Researcher: The target is a dinitrogenase iron-molybdenum cofactor biosynthesis domain-containing protein from Methanobacterium, and the binder is a 94-residue minibinder.

Target: MGDDQIKNILFPTEDEMGLNSPICPHFGKTPYLTLLKVEDDIIMDLKVFETQGRHAGGHATAAEVVLINDGDVVICGNLGGKAVEILGNGGVQVFSGANGTVSQAFHQWKNEDLKPGSLEPCTEGHH

Starting design: PPRRRPYYRVLKSSSETLVDEEGNVFNVVIDILRLKNGRKVVRISVTAYNPRGVKLNMGTKLVVDGMSDEEIEELVRENLAGLIRTLQRLFRLQ

How does the binder sit?

Modeller: The structures and binding effects here, however plausible, are computed rather than measured. The binder's fourth strand pairs with the target strand carrying Val48 and Glu50. Binder Tyr7, Tyr8 and Leu35 rest against a target helix at Leu67 and Ile68, while binder Arg39 forms a salt bridge with that helix's Glu64. The binder's own helix covers the target loop at Glu16 and Met17.

Researcher: Take threonine 60 to valine, in the pairing strand. Does this variant lose affinity?

Modeller: No, predicted affinity is preserved. Threonine's hydrogen bond to the backbone of target Glu50 gives way to packing against that residue. Valine has a similar branched shape that suits strands, so the hydroxyl seems dispensable here. The starting design remains the parent, the best so far.

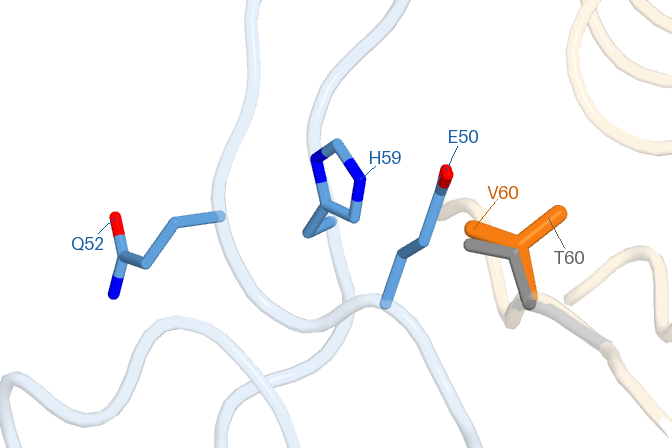
Threonine 60 to valine near target Glu50, Gln52 and His59, with the old side chain gray, the new one orange and target residues blue. Here and below, any dashes link polar atoms that lie close in one sampled model; some don't hold up in repeat predictions, and the text doesn't count them.

Researcher: Would you expect lysine 55 to glutamate, together with asparagine 79 to glutamate, to destabilise the complex?

Modeller: Yes, it is likely much less stable, and no reliable binding position emerges. Binder Lys55 forms a salt bridge with target Asp45, whereas Asn79, in the binder's helix, has no lasting contact. Turning that attraction into repulsion is a plausible cause, but the mutations cannot be separated. Neither is kept.

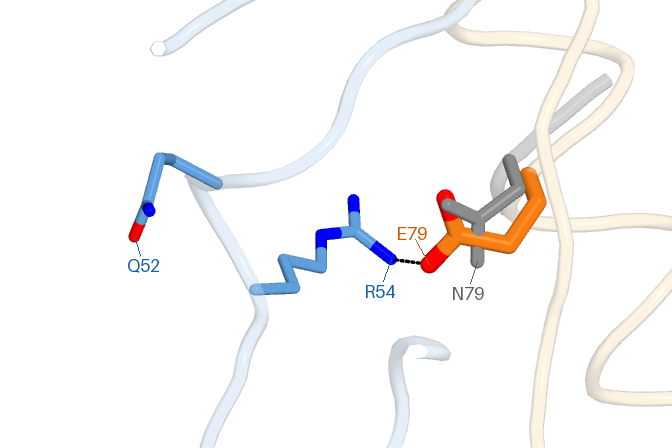
Asparagine 79 to glutamate, with target Gln52 and Arg54.

Researcher: What is the net effect of proline 6 to serine with methionine 58 to proline?

Modeller: A large predicted loss, so the parent stays. Binder loop position 6 gives up only a faint touch on target Asp70. Binder Met58 packs against target Val48, which proline hardly reaches, and despite new contacts elsewhere, binder Thr60 and Leu83 let go of target Glu50. Proline fits strands poorly, making it the likelier culprit.

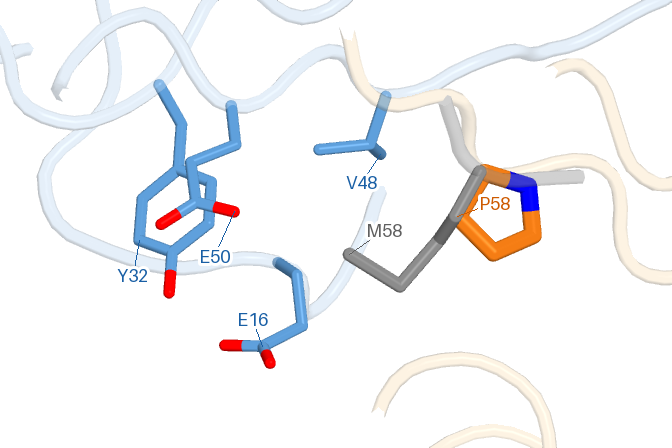
Methionine 58 to proline, with target Glu16, Tyr32, Val48 and Glu50.

Researcher: Does the glycine 59 to glutamate variant lose affinity?

Modeller: No, it is predicted to gain affinity. The glycine offers only backbone hydrogen bonds to target Val48 and Glu50. Glutamate keeps those, lies against target Lys47 and Phe49, and forms a salt bridge with that lysine. Adding packing and a complementary charge apparently outweighs the hydrogen bonds lost at binder Asn57 and Thr60. This becomes the parent.

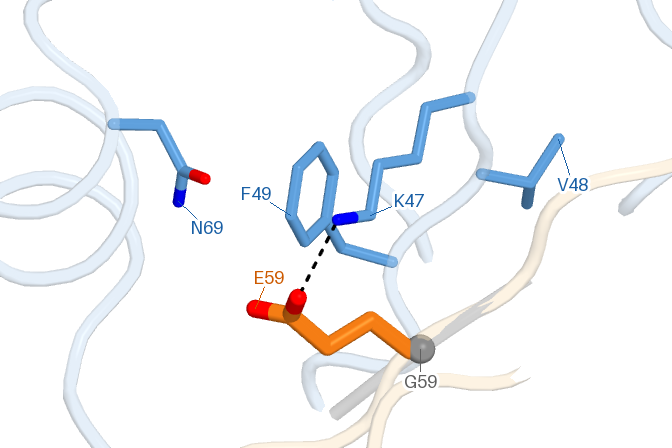
Glycine 59 to glutamate, with target Lys47, Val48, Phe49 and Asn69.

Researcher: Would leucine 90 to phenylalanine, in the binder's helix, destabilise the complex?

Modeller: Yes, severely, by the prediction. Leucine sits against target Glu16, but phenylalanine only grazes Glu16 and Met17. The bigger, rigid ring may be unable to settle against this loop. Leucine stays.

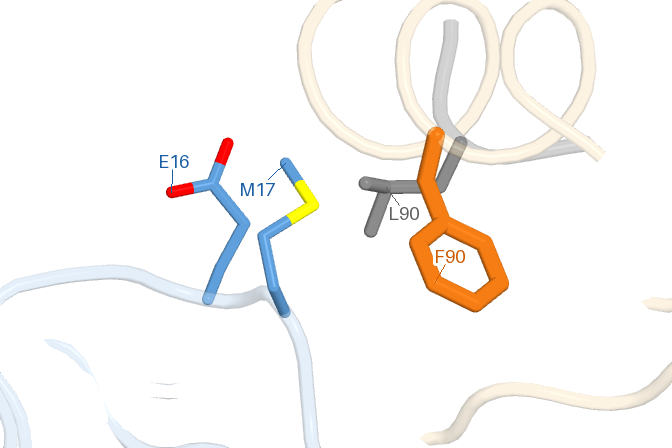
Leucine 90 to phenylalanine, with target Glu16 and Met17.

Researcher: What is the net effect on binding of arginine 39 to histidine?

Modeller: A large computed loss. From the binder's third strand, arginine makes a salt bridge with target Glu64, which histidine scarcely contacts. Being shorter and mostly uncharged, histidine probably supplies neither the reach nor the attraction. The parent is unchanged.

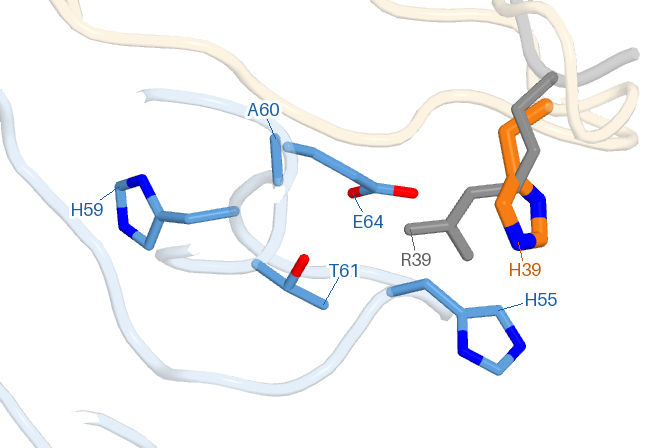
Arginine 39 to histidine, with target Glu64 and neighbours including His59 and Thr61.

Researcher: Does changing arginine 3 to tyrosine cost affinity?

Modeller: No, modelled affinity holds. The arginine, in the binder's opening loop, just brushes target Asp3, and tyrosine finds no steady partner. There seems to be little to lose here, and the mutation is not carried forward.

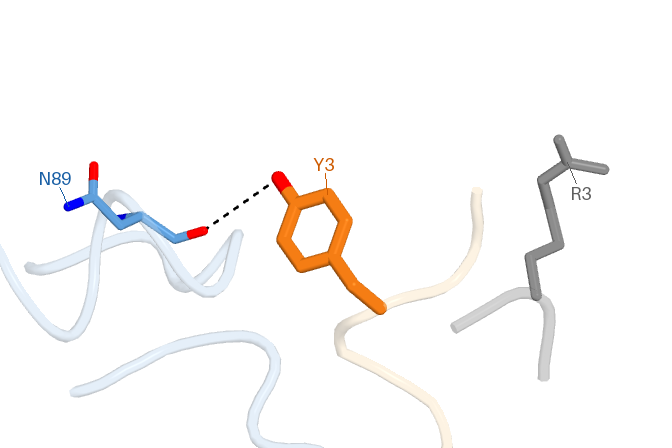
Arginine 3 to tyrosine near target Asn89, with the old binder laid onto the new pose.

Researcher: Would you expect glutamate 59 to methionine, with leucine 62 to isoleucine, to destabilise the complex?

Modeller: Yes, a large destabilisation is predicted, with no dependable pose to inspect. Methionine cannot reproduce the salt bridge from binder Glu59 to target Lys47. Isoleucine branches closer to the backbone, which could disturb the packing of binder position 62 against target His59. Either or both may be responsible, and both are dropped.

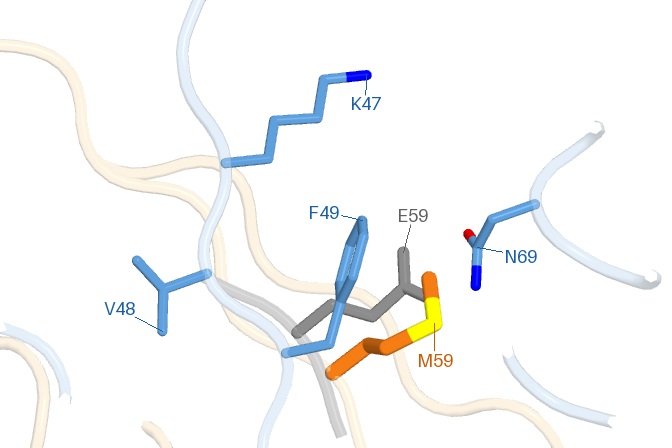
Glutamate 59 to methionine, with target Lys47, Val48, Phe49 and Asn69.

Researcher: What is the net effect of tyrosine 8 to alanine plus leucine 33 to phenylalanine?

Modeller: A large predicted loss. These positions, on the binder's first and second strands, face target Ile68. Alanine loses tyrosine's packing there, while phenylalanine turns leucine's marginal touch into real contact. The new ring may fail to replace the old one, or may itself crowd the site. The parent stands.

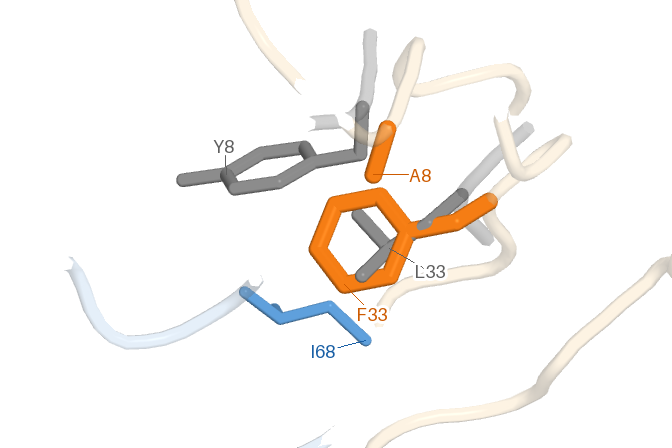
Leucine 33 to phenylalanine and tyrosine 8 to alanine, with target Ile68.

Researcher: Does the proline 1 to aspartate variant lose affinity?

Modeller: No, affinity is expected to stay about level. Neither residue engages the target steadily from the binder's tip, which probably explains the indifference. Proline remains.

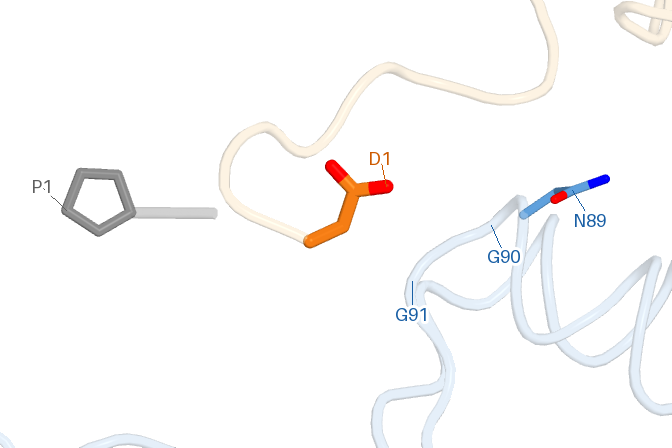
Proline 1 to aspartate near target Asn89, Gly90 and Gly91, with the old binder laid onto the new pose.

Researcher: Would leucine 62 to asparagine destabilise the complex?

Modeller: Yes, it is likely far less stable. Leucine lies against target His59, whereas asparagine only skims the loop at target His55, Gly58, His59 and Ala60. Binder Arg4 also loses hydrogen bonds to the target backbone. A polar amide seems a poor substitute for leucine's hydrophobic surface, so leucine is retained.

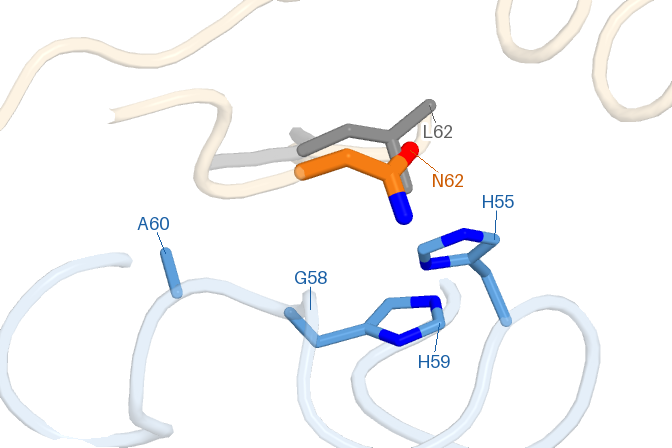
Leucine 62 to asparagine, with target His55, Gly58, His59 and Ala60.

Researcher: What is the net effect of glutamate 59 to histidine with leucine 75 to proline?

Modeller: A large modelled loss. The new histidine keeps the strand pairing and the packing on target Lys47 and Phe49, but not the salt bridge. Proline gives up binder Leu75's contact with target His55 and may distort the binder's helix. The blame cannot be assigned to either alone, and the parent stays.

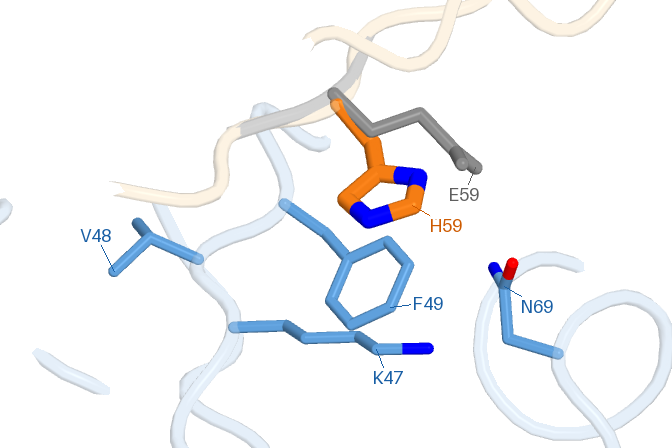
Glutamate 59 to histidine, with target Lys47, Val48, Phe49 and Asn69.

Researcher: Does the lysine 61 to arginine variant lose affinity?

Modeller: Yes, the predicted loss is large. Arginine keeps lysine's backbone hydrogen bond with target Ala60 and its packing against target Ile68, and even adds a hydrogen bond to target Asn69. The contacts do not explain this result. The mutation is discarded.

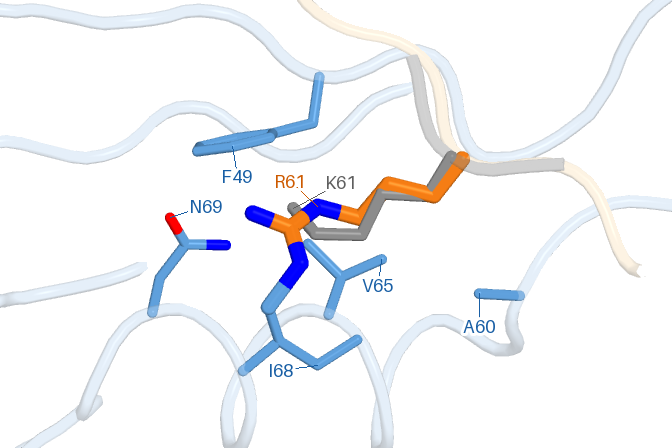
Lysine 61 to arginine, with target Phe49, Ala60, Val65, Ile68 and Asn69.

Researcher: Would you expect asparagine 57 to glutamate, with lysine 61 to phenylalanine, to destabilise the complex?

Modeller: No, the complex is likely stabilised. Phenylalanine keeps lysine's contacts with target Ala60 and Ile68, extends the packing to target Phe49, His59 and Val65, and adds a hydrogen bond involving the backbone to His59. An aromatic ring suits this largely hydrophobic patch. Binder Glu57 retains asparagine's contacts with target Lys47 and Val48, but brings a like charge near target Asp45. The ring is the more plausible source of the gain, though this step does not isolate it. Both mutations enter the new parent.

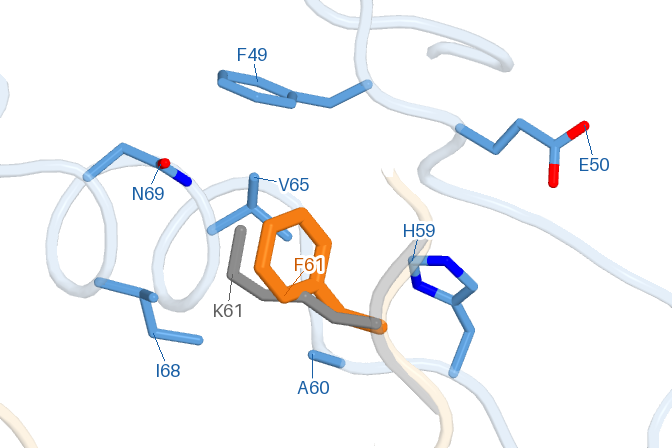
Lysine 61 to phenylalanine, with target residues including Phe49, His59, Val65 and Ile68.

Researcher: What is the net effect of tyrosine 8 to isoleucine?

Modeller: No net effect is predicted. Isoleucine packs against target Ile68 as tyrosine does. Given the earlier variant containing alanine, this suggests that hydrophobic bulk matters more here than a ring. The parent keeps tyrosine.

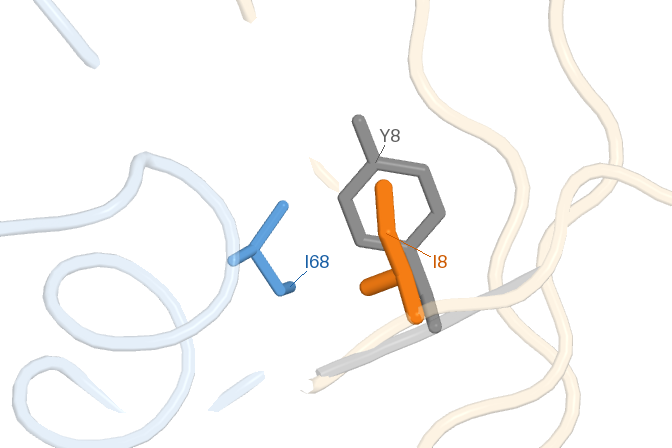
Tyrosine 8 to isoleucine, with target Ile68.

Researcher: Does the arginine 4 to glutamate variant lose affinity?

Modeller: No, computed affinity is preserved. The arginine's salt bridge to target Asp72 and hydrogen bond to the backbone of target Gly71 disappear, and glutamate finds no partner. However, neighbouring binder Arg5 takes over the bridge and packs against target Asp70, which may compensate. The parent stays.

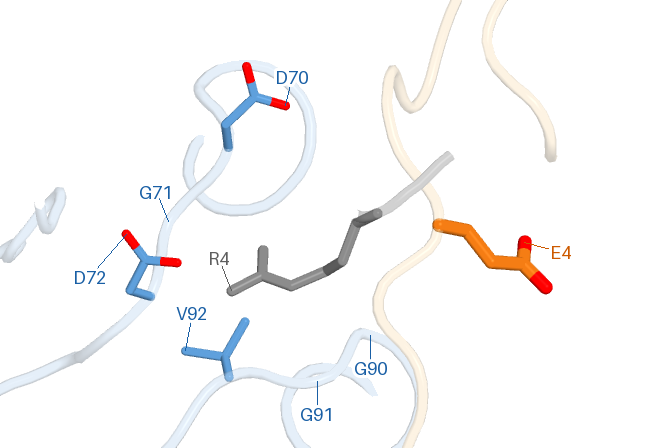
Arginine 4 to glutamate, with target residues including Asp70, Gly71 and Asp72.

Researcher: Which design is best overall?

Modeller: The one combining glycine 59 to glutamate, asparagine 57 to glutamate and lysine 61 to phenylalanine. It is predicted to bind far better than the start, with a confidently modelled interface.

Final design: PPRRRPYYRVLKSSSETLVDEEGNVFNVVIDILRLKNGRKVVRISVTAYNPRGVKLEMETFLVVDGMSDEEIEELVRENLAGLIRTLQRLFRLQ

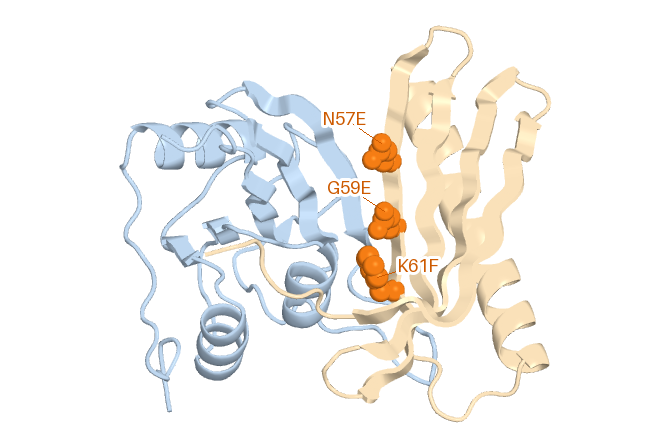
The whole final complex, with the target pale blue, the binder pale orange and side chains that differ from the start as orange spheres.

Researcher: What does this target want from a binder?

Modeller: The predictions favor a strand paired with target Val48 and Glu50, with side chains matched to their surroundings. That means glutamate at binder position 59 for target Lys47, leucine at 62 for the loop holding target His55 and His59, and probably an aromatic ring at 61 for target Phe49, Val65 and Ile68. Around the strand, they favor arginine at binder position 39 for target Glu64, leucine over phenylalanine at 90, a substantial hydrophobic residue at 8, and probably a positive charge at 55 for target Asp45.

Binder positions 1, 3, 4 and 60 tolerate the substitutions tried. The predictions argue against histidine at 39, arginine at 61 and asparagine at 62. Less certainly, because those mutations came in pairs, they also argue against removing the charge at 59 or putting proline into the pairing strand or the helix.